Scientist: The target is a lipocalin family protein from Hymenobacter: MKRFALLALSAATLLATACKKDSENTPAPQPKTTEQLLSANVWRMTAITANPGLQTSTGAIVTDIYPFVPNCTKDDTQQFVASGQFKMDEGASKCDTNDPQTTTGTWTSAKSGNDTNVNVTVSGGTLHLKVLEVSDTQLKVVTNDDVFGIGTGTSVAYTLTYTKQ

The starting antibody Fv, numbered sequentially along each chain, is: VH: QVQLQQSGPELVRPGVSVKISCKGSGYNFGVPPFHWVKQSHAKSLEWIGVFILPFDLQNYNQKFKGRATMTVDKSSSTAYMELARLTSEDSAIYYCARESRGIFYPRLFDYWGQGTSVTVSS VL: DIVLTQSPASLAVSLGQRATISCRASESVYNGYGNGLNWFQQKPGQPPKLLISAASSPASGVPARFIGSGSGTDFSLNIHPVEEDDTAMYFCQQDKSSHYTFGGGTKLEIK

Predicted complex (target, then binder):
């Protein structure tokens, strides 16, 4: 985990304190920003949950959405390019043979207090994400957008978990 | 290639029901939502409803709720729409349409069936 | 219901000139993703075909001469230069939330 590696660098910085006269103008390594972490990897979705749960036609309440995600979308990847470009790739398995293999859009970020909000624009639509966690290996975001078109408005929060490809 | 093939024309009397089929091919049928759309003689278009296949969920235009029933047979890749208690105002072309699907994609009617003409004659 | 009012109802344009079709929504059609306003072309005897999504994004394979623009409640489809194959009905459609509605249509004819 990079947190442990950063702590190890901090510990190495303490050892370098005995030699700090020669490195007094060298700042300690800074933690990566949310944007740097977003841009460091290609991401694949590995979980999605709904809160509150969705009611199916049989009356069952479903909070773990991932088993219902079609297998052909599970190899899709997402990339936040540092320039502000957003890239999607269908991976090895397309759900529709007529869809392009890659699609590009844009992304932006903004701070609101301690929160980082990320907007992703593809094909003229914008998805509004709040970053819950991001590391070198995992990204977790939440959105209240009606991403499945079931008419929930902002009443359902979808939490998406991505793993480094 | 994506194709949506609808059942043929229907000539029916007032008060009965009609059931229209829409068979999808050339794509993973169980993934994109299906929509049904009515086009009246005056060329106006009305959305009837959507069937959201992965979740087995439905949403209807209130105007058609209680008269329109959408069903799906995933094993035959076929969607159905049944419209009950027909009147002359229901004489129209009925389309199925699929939408593109993905968390980062807008919901769009990207492929349409050829249409099914329904004529309600007294 | 969000009412979409198209104008004009019909339009005749000389080959190579500009056609402009307007769509006005009774309320803002921002749908959380962008302006939820799409344009469809319906040639005689054919089903509708998607031209423009999200007010200004062309669908796959749509020629550059089809340009959508606008925001909020006021939108337009511009076709320039108009070609003979553009003879069709054109519909705007909104996808703000779950109750989709269409404009009344505009018939475009090439002189």

Colleague: All the structures and binding effects we discuss are computed predictions, not measurements.

Scientist: What happens with VH I103F in CDR-H3 and VL Y33M in CDR-L1?

Colleague: VH Ile103 grazes target Val147, while VL Tyr33 lies against target residues 125–127, Asp145 and Val147, hydrogen-bonding to the backbone. The variant is predicted to bind better and becomes the parent. VH Phe103 reaches target Lys2 and Ala5, VL Met33 keeps target Thr126, and VH Arg107 gains a hydrogen bond to the target's Asp146 backbone. Neither mutation can be credited separately.

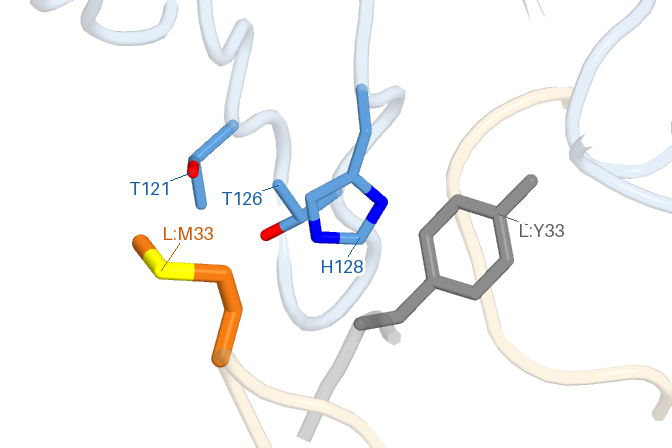
VL Y33M near target Thr121, Thr126 and His128, with the old binder overlaid on the new pose, the old side chain gray, the new orange and the target blue. In every panel, a dashed line is a polar contact in that particular model; only those that persist from model to model count as bonds in the text.

Scientist: And VL S98R, in CDR-L3?

Colleague: The serine only brushes target Gly149, Ile150 and Gly151. The mutation is predicted to be neutral, so the parent stays. In a shifted pose, arginine rests against that loop and hydrogen-bonds to its Gly149 backbone, but the added contact brings no evident advantage.

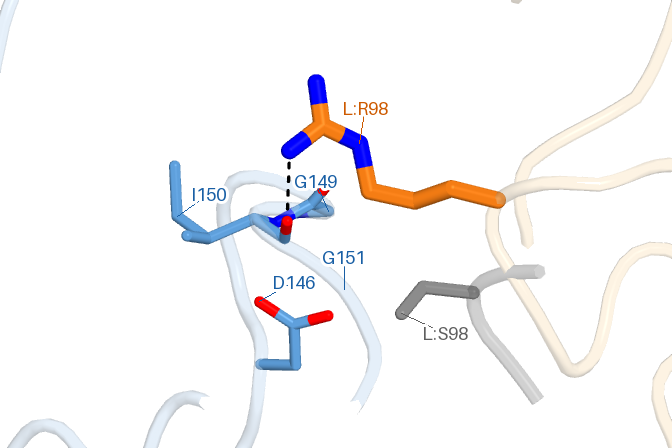
VL S98R beside target Asp146, Gly149, Ile150 and Gly151.

Scientist: What about VH Y105P/R107W in CDR-H3?

Colleague: VH Tyr105 skims target Val122, and VH Arg107 bonds to the target's Asp146 backbone while sitting near its like-charged Arg3. The pair is predicted to weaken binding and is dropped. Proline meets target Leu6 and Gly125, and tryptophan the target's N-terminus. Losing the hydrogen bond, and VH Leu57's contact with target Ile150, may outweigh any relief of repulsion.

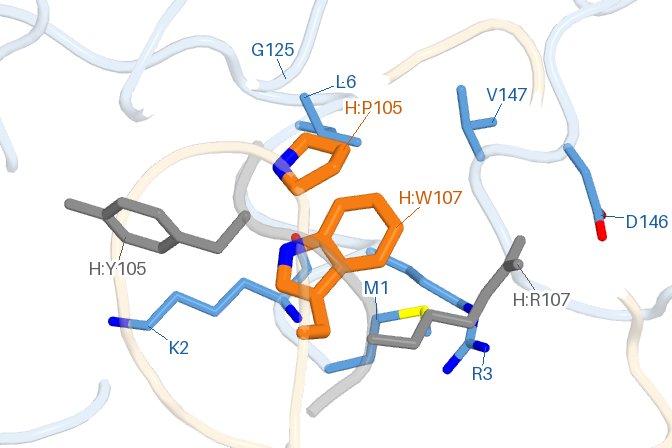
VH Y105P/R107W with target residues 1–3, Leu6, Gly125 and Asp146.

Scientist: How does VH Y27H/N59I/F104W/R107F fare, spanning all three VH CDRs?

Colleague: In order, the old residues touch target Asp96 lightly; Ile150; Leu6, Gly125 and Leu127; and the Asp146 backbone. This is a far poorer predicted binder, and the parent stands. The variant cannot be placed reliably on the target, so contacts offer no explanation.

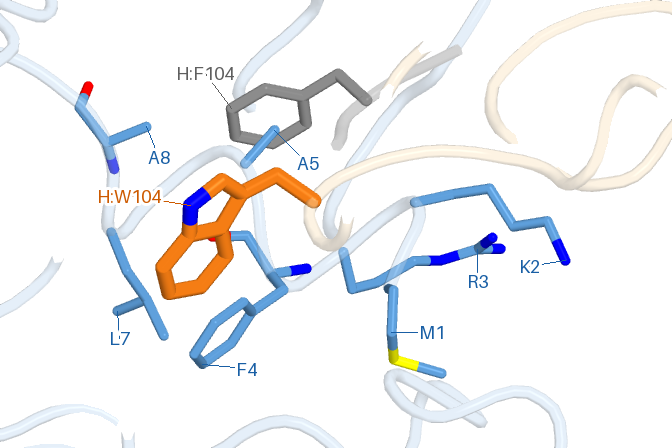
VH F104W, overlaid on the parent's pose, near target residues 1–5, Leu7 and Ala8.

Scientist: What does VH D56G do in CDR-H2?

Colleague: VH Asp56 pairs backbone to backbone with target Ser57. Glycine is predicted to be deleterious and is not kept. Its backbone still bonds to Ser57, so the cost may come from a more flexible loop holding that pairing less well.

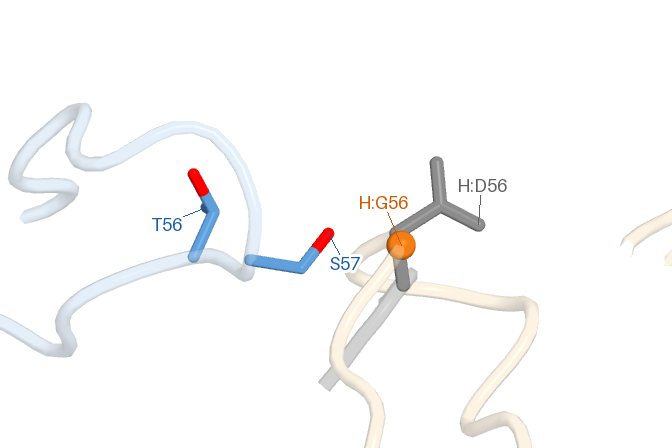
VH D56G beside target Thr56 and Ser57.

Scientist: And VH P32Y in CDR-H1?

Colleague: The proline makes no lasting target contact. Tyrosine is predicted to strengthen binding and is carried forward. It settles against target Cys95 as the pose shifts, VH Asn28 pairs with the Cys95 backbone, and VH Phe103 reaches target Met45 and Ile48. The benefit probably combines the ring's own contact with better seating of the other loops.

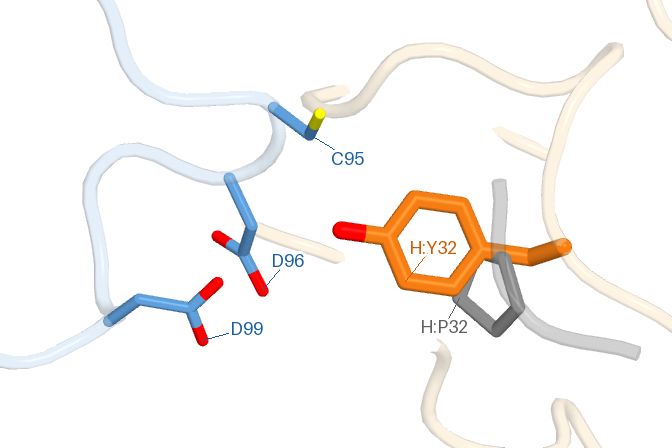
VH P32Y with target Cys95, Asp96 and Asp99.

Scientist: What about VH Y27K with VL G32S, in each chain's first CDR?

Colleague: VH Tyr27 rests on target Asp96, and VL Gly32 grazes target Thr126 and His128. The variant is predicted to bind far worse and is discarded. Lysine merely brushes target Thr97, and serine target His128, Asn144 and Asp145. VH Phe103 trades target Val147 and Leu160 for Val69, and VH Pro54 leaves target Phe68, suggesting that hydrophobic contacts suffer well beyond the mutated sites.

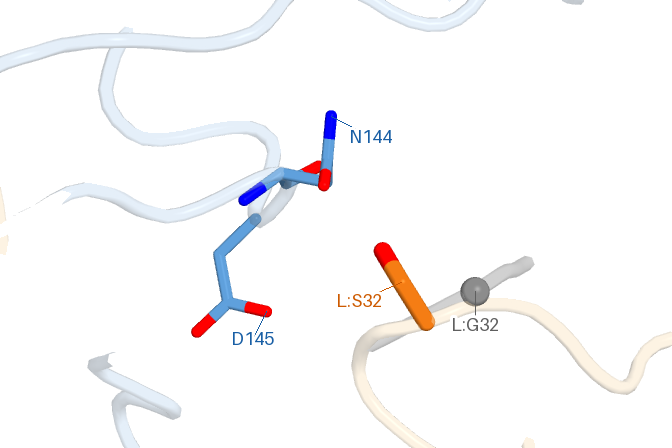
VL G32S near target Asn144 and Asp145, with the old binder overlaid on the new pose.

Scientist: Suppose VH D56S/R101L comes with VL M33W/A54E.

Colleague: VH Asp56 bonds to target Ser57, and VH Arg101 in CDR-H3 skims target Pro70, Thr73 and Cys95. VL Met33 pairs with the target's Thr126 backbone and touches its Asp145, while VL Ala54 in CDR-L2 sits against target Gly124. The combination is predicted to be strongly deleterious and is set aside. Larger VL side chains might crowd the target, but there is no dependable pose to support that.

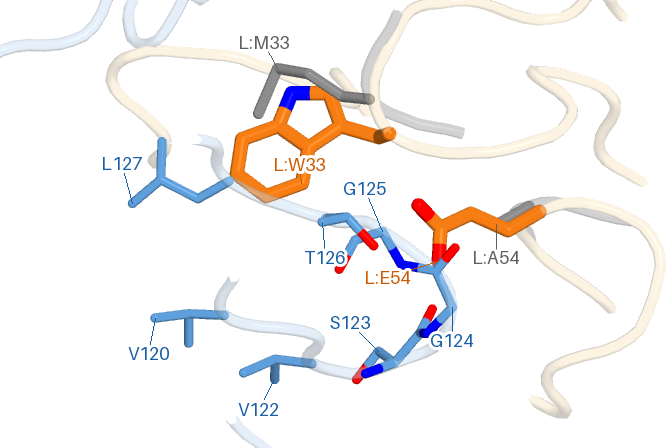
VL M33W/A54E, overlaid on the parent's pose, by target Val120 and residues 122–127.

Scientist: How about VH F55L/L57T in CDR-H2?

Colleague: VH Phe55 nestles among target Ile65, Phe68 and Phe148, and VH Leu57 touches target Thr56 and Ile150. This variant is a poorer predicted binder, so the parent stays. The new leucine reaches target Leu54, Phe68, Phe148 and Ile150, but threonine only skims target residues 55–57, and VH Phe104 loses target Phe86 and Met88. Smaller side chains may fill this hydrophobic patch less well.

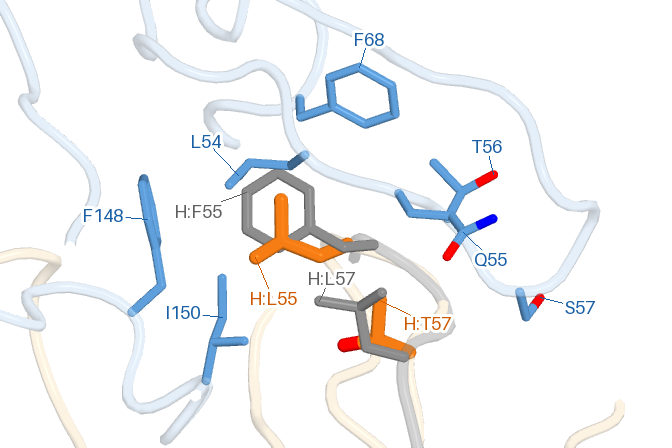
VH F55L/L57T with target residues 54–57, Phe68, Phe148 and Ile150.

Scientist: And VH F55L/R98I?

Colleague: VH Phe55 occupies that same patch, and VH Arg98, at the base of CDR-H3, forms a salt bridge with target Asp96. The pair is predicted to weaken binding greatly and is dropped. Leucine retains only target Phe68, and isoleucine has no stable contact. The pose shifts, and although VH Tyr111 picks up target Asp96, bonds to the target's Cys95 and Asp146 backbones disappear. The missing salt bridge plausibly contributes, though its effect is not isolated.

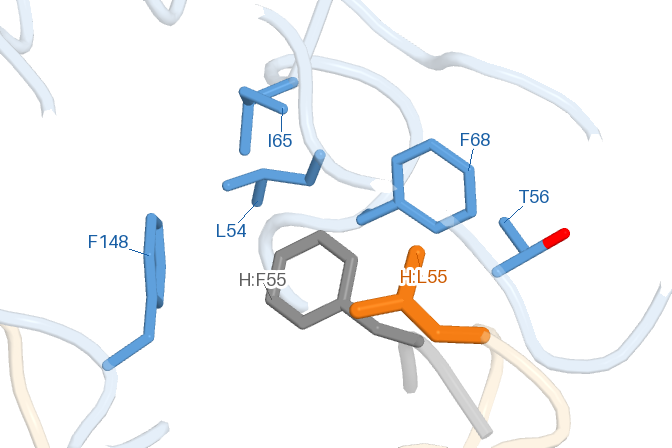
VH F55L among target Leu54, Thr56, Ile65, Phe68 and Phe148.

Scientist: What comes of VH N28T/G102F, in CDR-H1 and CDR-H3?

Colleague: VH Asn28 pairs with the target's Cys95 backbone, and VH Gly102 grazes target Val147. The mutations are predicted to be beneficial, and both enter the parent. In a shifted pose, threonine keeps the backbone bond and adds contact with target Cys72 and Cys95, while phenylalanine meets target Val69 and Phe148. The extra nonpolar contact presumably outweighs losses at target Met45 and Gly151.

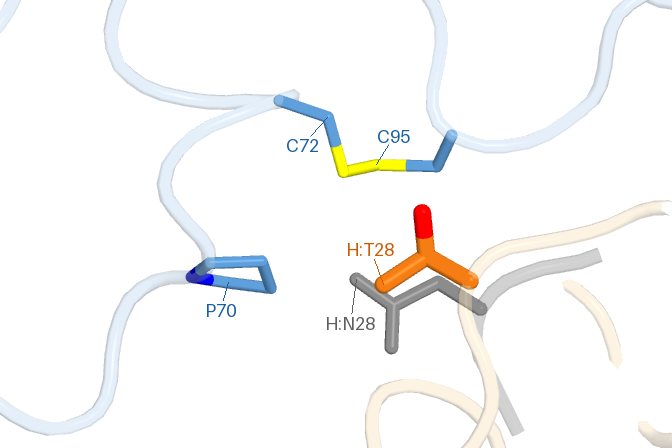
VH N28T beside target Pro70, Cys72 and Cys95.

Scientist: And VH P54I/F104G, in CDR-H2 and CDR-H3?

Colleague: VH Pro54 touches target Phe68, and VH Phe104 lies among target Phe86, Val120, Val122 and Leu127. The result is a better predicted binder and the new parent. Isoleucine meets target Phe148, glycine pairs backbone to backbone with target Val147, and VH Phe55 gains target Ile150. Removing the ring may let the main chain approach closely enough to bond, though isoleucine could also supply the gain.

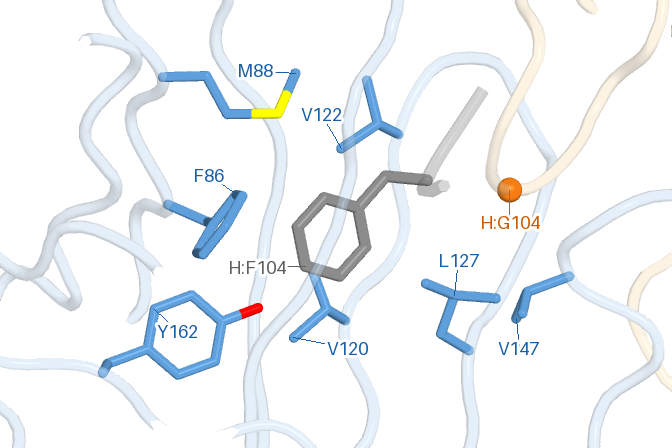
VH F104G with target Phe86, Val120, Val122, Leu127 and Val147.

Scientist: What does VH Y105P/R107W do in this parent?

Colleague: Here VH Tyr105 lies on target Gly125, and VH Arg107 on target Gly149. The variant is again predicted to bind worse and is not kept. Proline contacts target Gly125 and Leu127, and tryptophan target Val147. These contacts don't explain the decline, although proline might constrain the loop unfavorably.

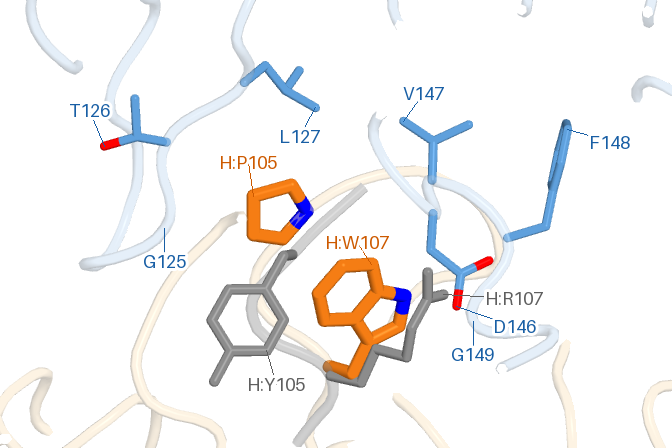
VH Y105P/R107W with target residues 125–127 and 146–149.

Scientist: What about VH I52E in CDR-H2, together with VL M33T?

Colleague: VH Ile52 touches target Ile150. VL Met33 pairs with the target's Thr126 backbone and contacts its Leu127, Asp145 and Asp146. The variant is a far poorer predicted binder, leaving the parent unchanged. Glutamate still meets Ile150, probably a costly place for a charge. Threonine keeps the backbone bond but touches only Thr126. As the pose shifts, VH Ile54 loses target Phe148 and VH Phe55 loses target Ile150.

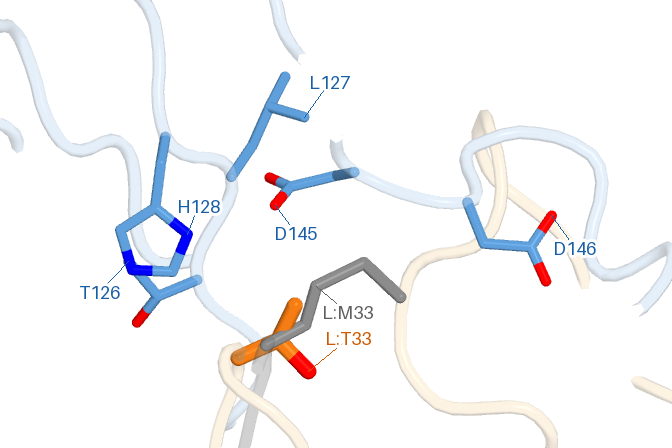
VL M33T near target Thr126, Leu127, His128, Asp145 and Asp146.

Scientist: How does VH V31A/P33N/L57I fare with VL S98R?

Colleague: In CDR-H1, VH Val31 touches target Pro70 and Cys95, while VH Pro33 has no persistent contact. VH Leu57 meets target Thr56, and VL Ser98 brushes target Gly151. The set is predicted to strengthen binding and is carried forward. Alanine keeps valine's partners, asparagine makes no stable contact, and isoleucine meets target Gln55. Arginine bonds to the target's Phe148 and Gly149 backbones, and VH Asp56 regains backbone pairing with target Ser57. Since VL S98R alone is predicted to be neutral in an earlier parent, the gain may depend on its companions or the changed context.

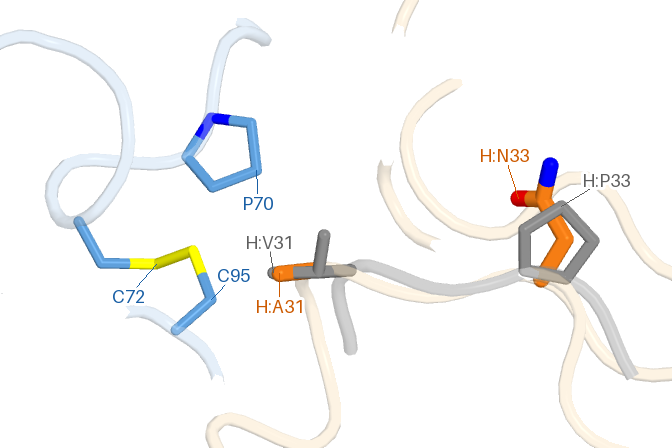
VH V31A/P33N with target Pro70, Cys72 and Cys95.

Scientist: And VH A31L/F55M/R101S/F103L?

Colleague: VH Ala31 touches target Pro70 and Cys95, and VH Arg101 has no steady partner. VH Phe55 contacts target Leu54, Ile65, Phe68, Phe148 and Ile150, and VH Phe103 target Ile48, Val147, Phe148 and Leu160. This variant is predicted to bind much worse and is discarded. VH Leu31 loses target Pro70, Met55 loses target Leu54 and Ile150, Ser101 grazes the target's N-terminus, and Leu103 moves to target Leu6 and Gly125. VH Thr28's backbone pairing also goes. Removing both rings likely leaves hydrophobic surfaces poorly filled.

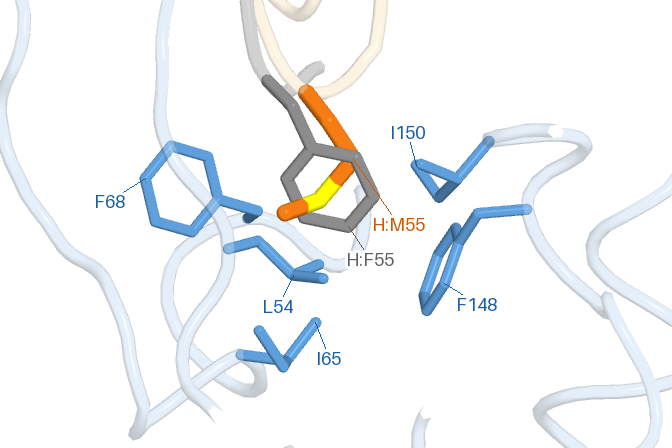
VH F55M among target Leu54, Ile65, Phe68, Phe148 and Ile150.

Scientist: What about VH Y27L/Y32L/G104Y with VL Y30N in CDR-L1?

Colleague: VH Tyr27 and Tyr32 rest on target Asp96 and Cys95 respectively, VH Gly104 bonds to target Val147, and VL Tyr30 skims target His128. The combination is predicted to be deleterious, so the parent stays. VH Leu27 just reaches target Cys95, while VH Leu32 and VL Asn30 lack stable contacts. VH Tyr104 meets target Phe86, Met88 and Leu127 but forfeits the backbone bond. That loss and the thinner CDR-H1 contact may both matter.

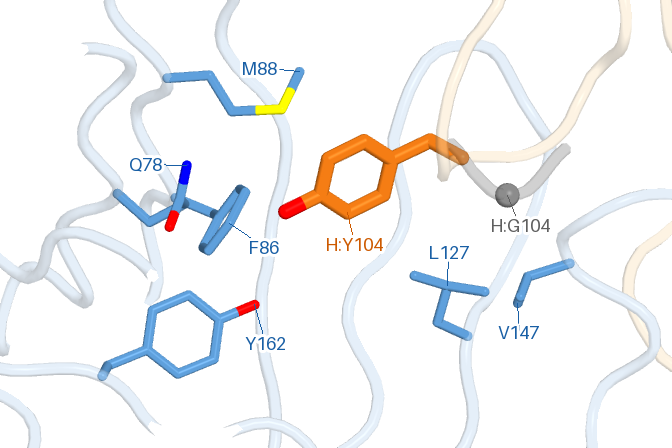
VH G104Y with target Phe86, Met88, Leu127 and Val147.

Scientist: Which design is best overall?

Colleague: The current parent, carrying VH N28T/V31A/P32Y/P33N/P54I/L57I/G102F/I103F/F104G and VL Y33M/S98R. It is predicted to bind far better than the start, with a confidently modelled interface.

Its sequence is: VH: QVQLQQSGPELVRPGVSVKISCKGSGYTFGAYNFHWVKQSHAKSLEWIGVFILIFDIQNYNQKFKGRATMTVDKSSSTAYMELARLTSEDSAIYYCARESRFFGYPRLFDYWGQGTSVTVSS VL: DIVLTQSPASLAVSLGQRATISCRASESVYNGMGNGLNWFQQKPGQPPKLLISAASSPASGVPARFIGSGSGTDFSLNIHPVEEDDTAMYFCQQDKSRHYTFGGGTKLEIK

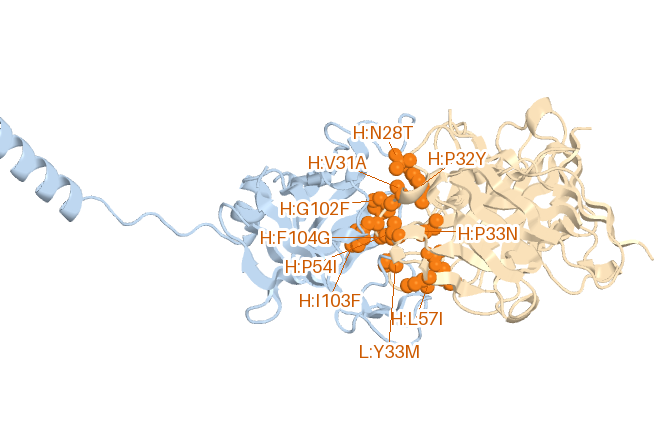
The whole final complex, with the target pale blue, the binder pale orange and side chains that differ from the start as orange spheres.

Scientist: So what does this target want from a binder?

Colleague: The predictions favor aromatic rings at VH 55 and 103 against the hydrophobic surfaces around target Phe148, supported by isoleucines at VH 52 and 54. Around target Cys95 and Asp96, they favor VH Tyr27, Thr28, Tyr32 and the salt-bridging Arg98. Backbone pairing recurs too: VH Thr28 with target Cys95, VH Asp56 with target Ser57, VH Gly104 with target Val147, and VL Met33 with target Thr126. Arginines at VH 107 and VL 98 add hydrogen bonds to the backbone of the target's 146–149 loop.

They argue against glycine at VH 56, charge at VH 52, smaller side chains at VH 55 and 103, a bulky ring at VH 104, losing VH Arg98, and VH Y105P/R107W. Among these preferences, only those for VH Tyr32 and against VH Gly56 rest on single mutations; the rest are inferred from combined changes and modelled contacts.